Mutating a nanobody against an Akkermansia HAD-IA family hydrolase

The target is a HAD-IA family hydrolase from an unclassified Akkermansia, possibly a single domain of the protein. The site combines strands that offer backbone hydrogen bonds, nonpolar side chains around them, and a neighbouring helical stretch rich in charged residues.

Target sequence: MTAFRQLYALFESGGLRSEEFISRGMEITNFQGSADEFSFRWCDIFAPIHPMHDFCAWMKERSVRLVLFSNTNPLHEEEIRKSAFYRFFDNVVYSYVVGEMKPGDGMYEYAVSGLKLDPAETLYVDDLAENILTGKVFGFRSYRFDPMRVEQNVEELKSIFGV

Starting nanobody: DVQLVESGGGLVQPGGSLRLSCAYSGSNSDLYRMDWYRQAPGKERELVAGIRTGSTNYADSTNYADSVKGRFTISRDSAKNTVYLQMNSLKPEDTAVYYCNAEFKARYAFFKYWGQGTQVTVSS

At the start, the binder's CDR3 loop pairs with the backbone of target Asp90 and Val92, while CDR1 and CDR2 reach toward target Glu77, Glu78 and Arg81. Nothing here has been measured: all structures and outcomes are computed predictions. Each variant is made from, and compared with, the best design so far, which I call the template.

1. The binder bearing arginine 52 to serine in CDR2 and phenylalanine 110 to leucine in CDR3 is predicted to engage the target less tightly than the template does. In the template, Arg52 forms a salt bridge with target Glu78, and Phe110 rests against target Val92, Tyr94 and Val97. The variant has no reliable placement, so either the lost charge or the altered packing could be responsible.

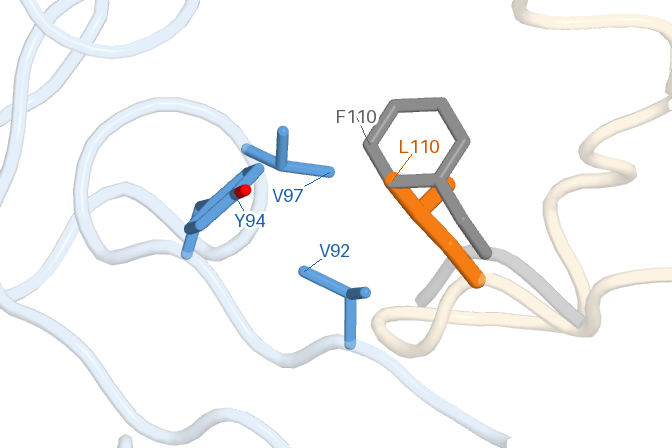
Phenylalanine 110 to leucine, with the old side chain gray, the new one orange, and target Val92, Tyr94 and Val97 blue. In every panel, a dashed line is a polar contact in that particular model; the text goes by what most predictions agree on, which may be fewer bonds.

2. With tyrosine 58 to glutamate in CDR2 and alanine 109 to leucine in CDR3, predicted binding is essentially unaffected. Position 58 gives up its hydrogen bond to target Arg17, while position 109 trades target Tyr110 for Val93, Gly114 and Leu115. A loss and a gain may be cancelling out. The template stays.

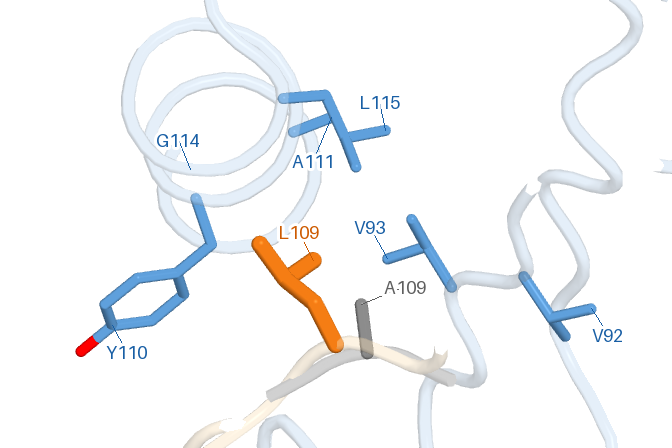
Alanine 109 to leucine, beside target Val93, Tyr110, Gly114 and Leu115.

3. I'd call tyrosine 32 to aspartate in CDR1, with phenylalanine 110 to serine, a heavy loser for predicted binding. Tyr32 hydrogen-bonds to target Glu77 and leans on Arg81. With no dependable model of the new complex, I can only infer that aspartate is unwelcome near Glu77, or that the small, polar serine leaves target Val92 and Tyr94 uncovered.

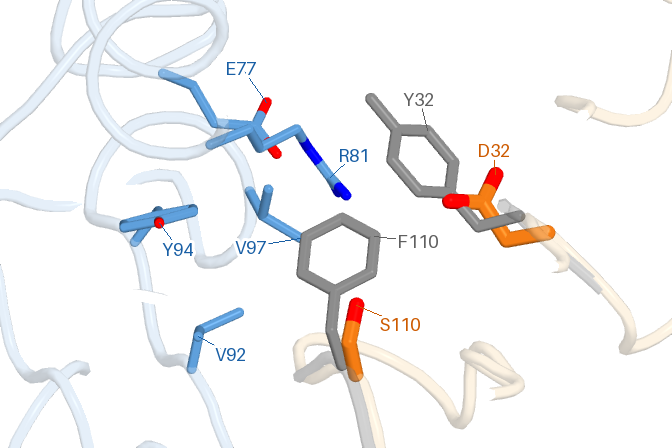
Tyrosine 32 to aspartate and phenylalanine 110 to serine, with target Glu77, Arg81, Val92 and Tyr94.

4. The binder bearing tyrosine 32 to tryptophan alone is expected to hold the target far less tightly than the template does. It finds no convincing orientation. Tryptophan lacks tyrosine's hydroxyl, and its broad, rigid ring system may fit poorly beside target Glu77 and Arg81. Swapping one aromatic residue for another is not automatically conservative.

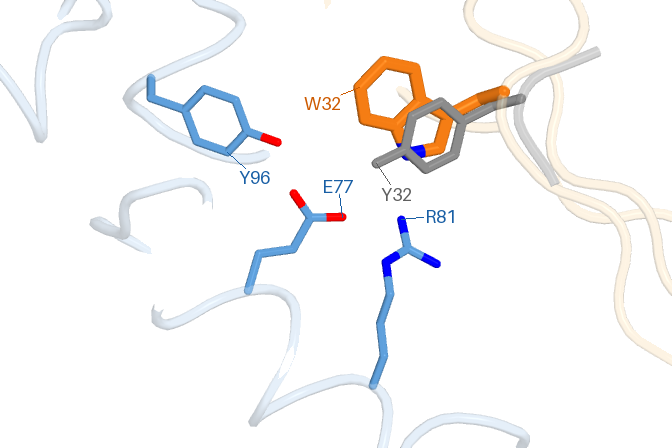
Tyrosine 32 to tryptophan, near target Glu77, Arg81 and Tyr96.

5. With tyrosine 108 to isoleucine and lysine 112 to tyrosine, both in CDR3, modelled binding suffers badly. In the template, Tyr108 lies against target Val98 and Tyr110, while Lys112 fits among target Tyr86, Phe89 and Asp90 and hydrogen-bonds to the Tyr86 backbone. A ring at 112 might crowd that space, but the variant's position is too uncertain to tell.

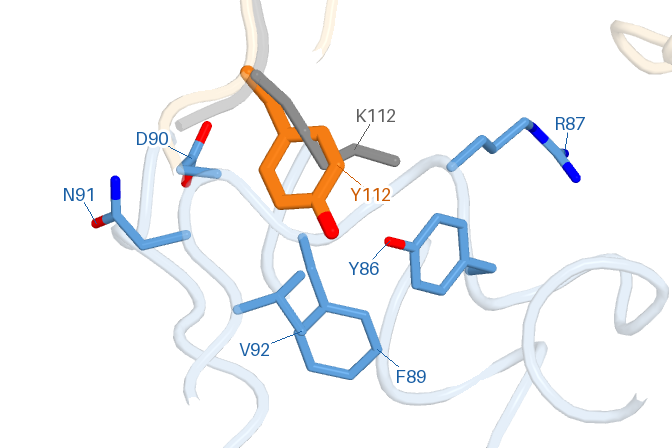
Lysine 112 to tyrosine, laid onto the template's pose, with target Tyr86, Phe89 and Asp90.

6. I'd call alanine 109 to valine with lysine 112 to leucine a predicted winner. Val109 contacts target Val93, Gly114 and Leu115 in place of Tyr110. Leu112 loses the hydrogen bond to target Tyr86 but still touches that residue, reaches Val92 and keeps the backbone bond to Asp90. Both probably suit these largely nonpolar surroundings, though the credit can't be divided. Elsewhere, binder Asp35 and Tyr37 gain bonds to target Arg81 as some framework contacts with target Arg87 go. This becomes the template.

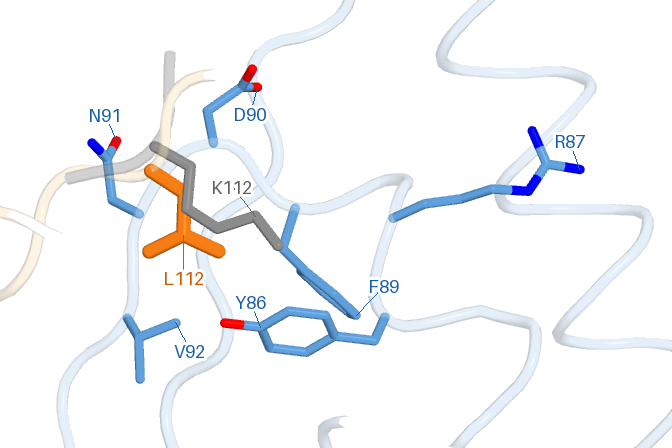
Lysine 112 to leucine, among target Tyr86, Phe89, Asp90 and Val92.

7. The binder bearing tyrosine 32 to arginine and arginine 33 to tyrosine in CDR1 is computed to engage about as tightly as the template. Arg32 turns a glancing contact with target Glu77 into a salt bridge, and Tyr33 stays against target Arg81 without the former repulsion. Losses elsewhere, including binder Tyr37's hydrogen bond and Leu112's contact with target Val92, may offset the better charge pairing. Neither mutation is kept.

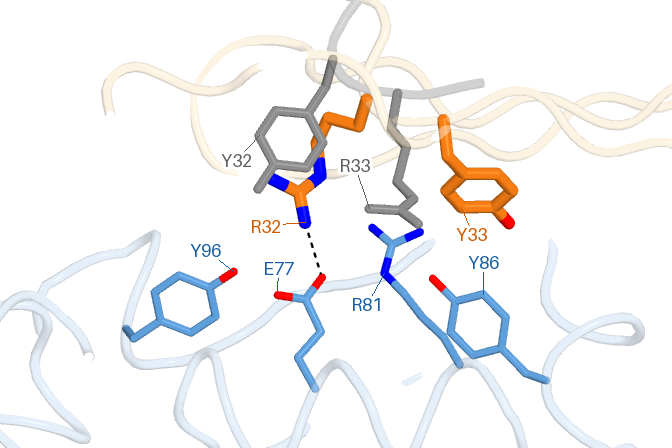
Tyrosine 32 to arginine and arginine 33 to tyrosine, with target Glu77 and Arg81.

8. With phenylalanine 110 to isoleucine, predicted binding improves. Ile110 keeps the backbone bond to target Val92 and the packing against Val92 and Tyr94, but lets go of Val97. Binder Lys105 now touches that valine, while binder Arg52 and Tyr58 pick up target Glu77 and Tyr96, respectively. Isoleucine branches close to the backbone and favors extended chains, which plausibly helps the strand pairing. The mutation joins the template.

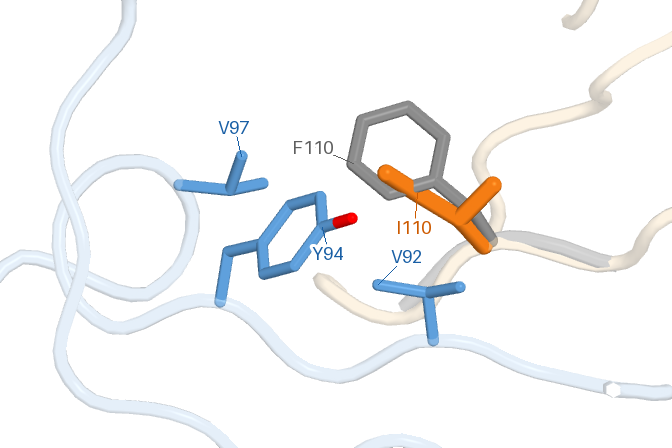
Phenylalanine 110 to isoleucine, beside target Val92, Tyr94 and Val97.

9. I'd call phenylalanine 111 to arginine with leucine 112 to phenylalanine, both in CDR3, a big loser for modelled binding. The template's Phe111 covers target Leu115, and its Leu112 nestles against target Tyr86, Asn91 and Val92. No trustworthy complex emerges. A charge facing leucine and an oversized ring at 112 are both plausible causes.

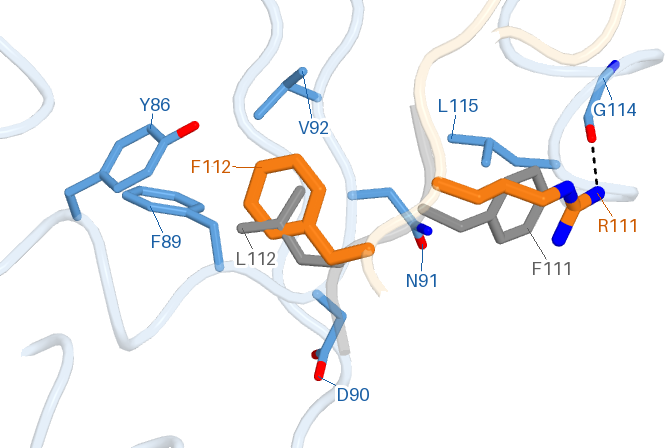
Phenylalanine 111 to arginine and leucine 112 to phenylalanine, with target Tyr86, Val92 and Leu115.

10. The binder bearing serine 29 to phenylalanine in CDR1 and phenylalanine 111 to asparagine is predicted to grip far less tightly than the template. It cannot be placed with confidence. Ser29 has no consistent target contact, so I suspect the loss of nonpolar cover over target Leu115, although a bulky residue at 29 could also disturb CDR1.

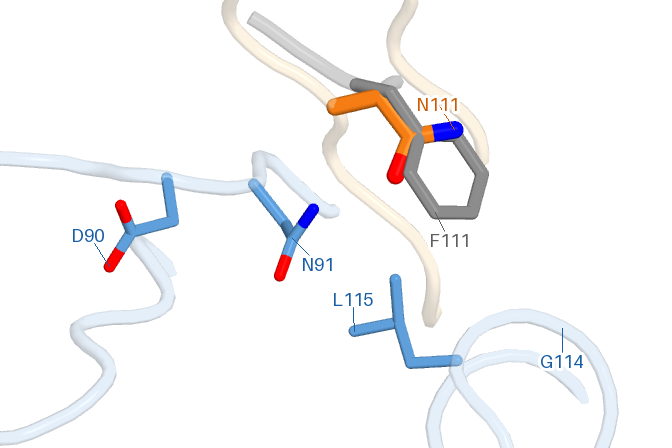
Phenylalanine 111 to asparagine, laid onto the template's pose, near target Asn91 and Leu115.

11. With leucine 112 to glutamine, computed binding suffers. Gln112 keeps the contact with target Tyr86 and the backbone bond to Asp90, and adds a hydrogen bond to the Phe89 backbone, but it no longer packs against Asn91 or Val92. Polar groups must shed water to bond, and the new bond apparently fails to repay that cost and the lost packing.

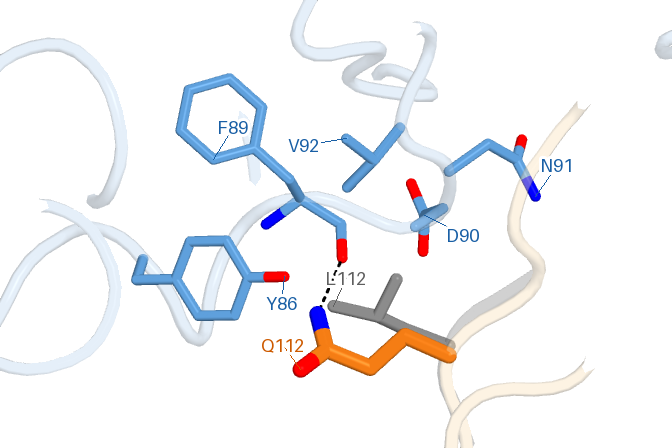
Leucine 112 to glutamine, among target Tyr86, Phe89, Asp90 and Val92.

12. I'd call aspartate 35 to arginine in CDR1, with lysine 105 to arginine in CDR3, a severe loser for predicted binding. In the template, Asp35 forms a salt bridge with target Arg81, and Lys105 touches target Val97. The variant settles into no clear arrangement. Turning attraction to Arg81 into repulsion is the likelier cause, though the two mutations aren't separated here.

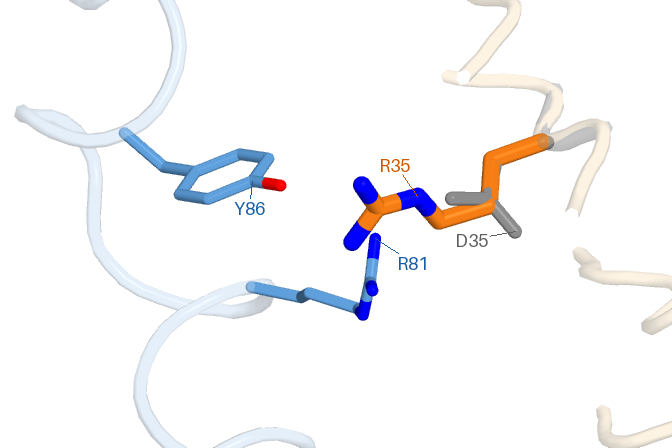
Aspartate 35 to arginine, laid onto the template's pose, with target Arg81 and Tyr86.

13. The binder bearing tyrosine 32 to threonine and leucine 112 to asparagine is expected to engage far less tightly than the template. By now Tyr32 hydrogen-bonds to target Tyr96, which threonine may be too short to reach, and asparagine probably replaces leucine poorly against target Tyr86 and Val92. There is no reliable structure to check either idea.

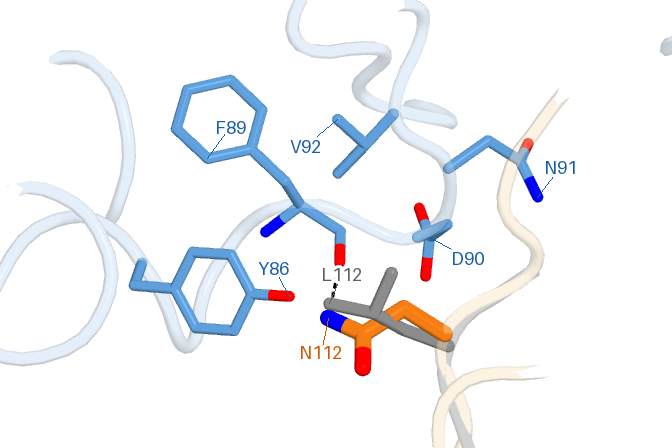
Leucine 112 to asparagine, beside target Tyr86, Asn91 and Val92.

14. With valine 109 to threonine and phenylalanine 111 to aspartate, modelled binding suffers. Thr109 retains target Val93 and Leu115 but loses Gly114, and Asp111 leaves target Leu115 for a hydrogen bond to Asn91. Binder Arg107 and Tyr108 also lose some packing. Again, a polar contact seems a poor exchange for nonpolar ones.

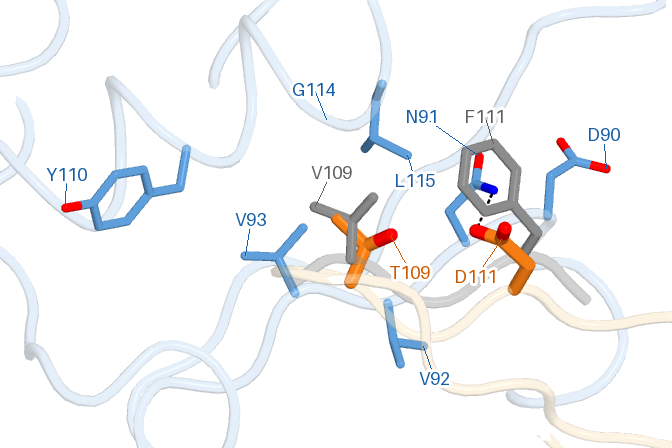
Valine 109 to threonine and phenylalanine 111 to aspartate, with target Asn91, Val93, Gly114 and Leu115.

15. I'd call arginine 107 to asparagine with valine 109 to proline, both in CDR3, a major loser in the prediction. Arg107 hydrogen-bonds to the backbone of target Gly114, which Val109 also touches. The new contacts are unresolved, but asparagine may fall short of Gly114, and proline could distort the chain just before it pairs with target Val92.

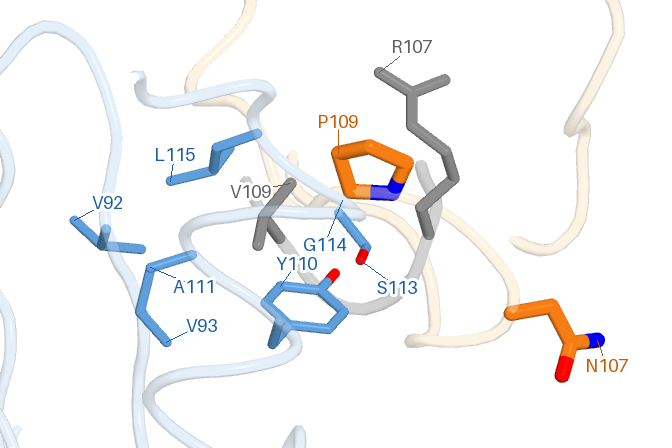
Arginine 107 to asparagine and valine 109 to proline, near target Val93, Gly114 and Leu115.

16. The binder bearing tyrosine 32 to phenylalanine and tyrosine 108 to histidine is predicted to engage more tightly than the template. Phe32 exchanges the hydrogen bond to target Tyr96 for nonpolar contact with Val97, while His108 keeps target Tyr110 and loses Val98. These contacts don't readily explain the gain. Both mutations carry forward.

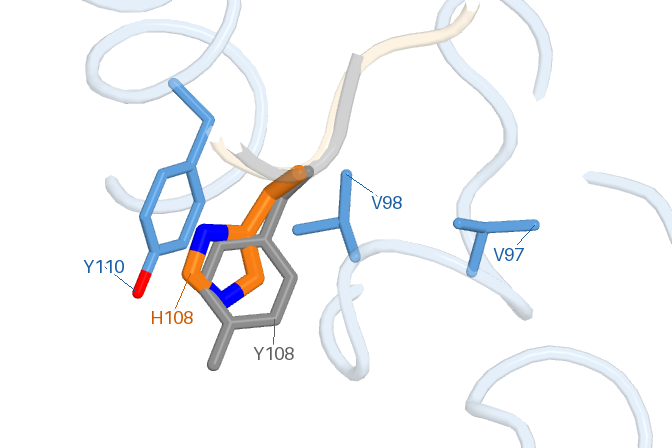
Tyrosine 108 to histidine, beside target Val97, Val98 and Tyr110.

17. With glutamate 103 to aspartate and lysine 105 to arginine in CDR3, predicted binding improves greatly. Position 103 trades a hydrogen bond to target Tyr86 for a salt bridge with Arg81. Position 105 leaves target Val97 to form a salt bridge with Glu77 and a hydrogen bond with Tyr96. Each also sits near a like charge, but together they appear to complement the target's acid and base. Neither mutation changes charge, so reach and geometry probably matter. Both are kept.

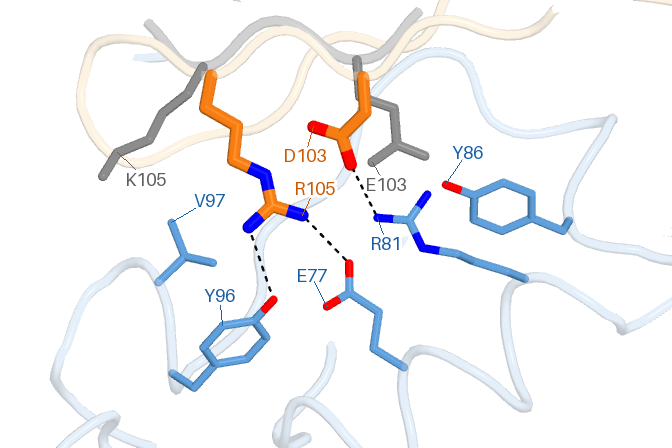
Glutamate 103 to aspartate and lysine 105 to arginine, with target Glu77, Arg81 and Tyr96.

Variant 17 is the best design overall, with a confidently modelled interface and far better predicted binding than the start. It carries Phe32, Asp103, Arg105, His108, Val109, Ile110 and Leu112.

Final nanobody: DVQLVESGGGLVQPGGSLRLSCAYSGSNSDLFRMDWYRQAPGKERELVAGIRTGSTNYADSTNYADSVKGRFTISRDSAKNTVYLQMNSLKPEDTAVYYCNADFRARHVIFLYWGQGTQVTVSS

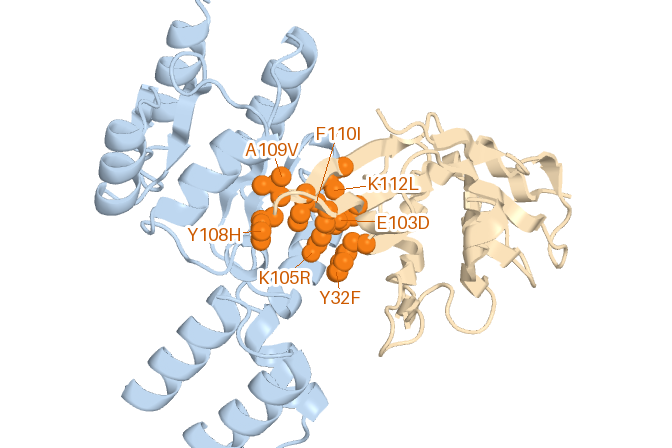
The final complex, with the target pale blue, the binder pale orange and the side chains that differ from the start as orange spheres.

So what does this target want? The predictions favor an extended CDR3 whose positions 110 and 112 pair with the backbone of target Val92 and Asp90, with nonpolar side chains from 109 to 112. That means valine at 109 against target Val93 and Leu115, isoleucine at 110 against target Val92 and Tyr94, phenylalanine at 111 over target Leu115, and leucine at 112 beside target Tyr86. Single mutations support the choices at 110 and 112, while the others rest on paired changes.

At the charged helix, the predictions favor aspartates at binder positions 35 and 103 facing target Arg81, and arginine at 105 facing target Glu77. The best design also keeps binder Arg107 on the backbone of target Gly114.

They disfavor tryptophan at binder position 32 and glutamine at 112. On the weaker evidence of paired mutations, I'd also avoid arginine at 35, proline at 109, polar or charged residues at 110 and 111, and asparagine or aromatic rings at 112.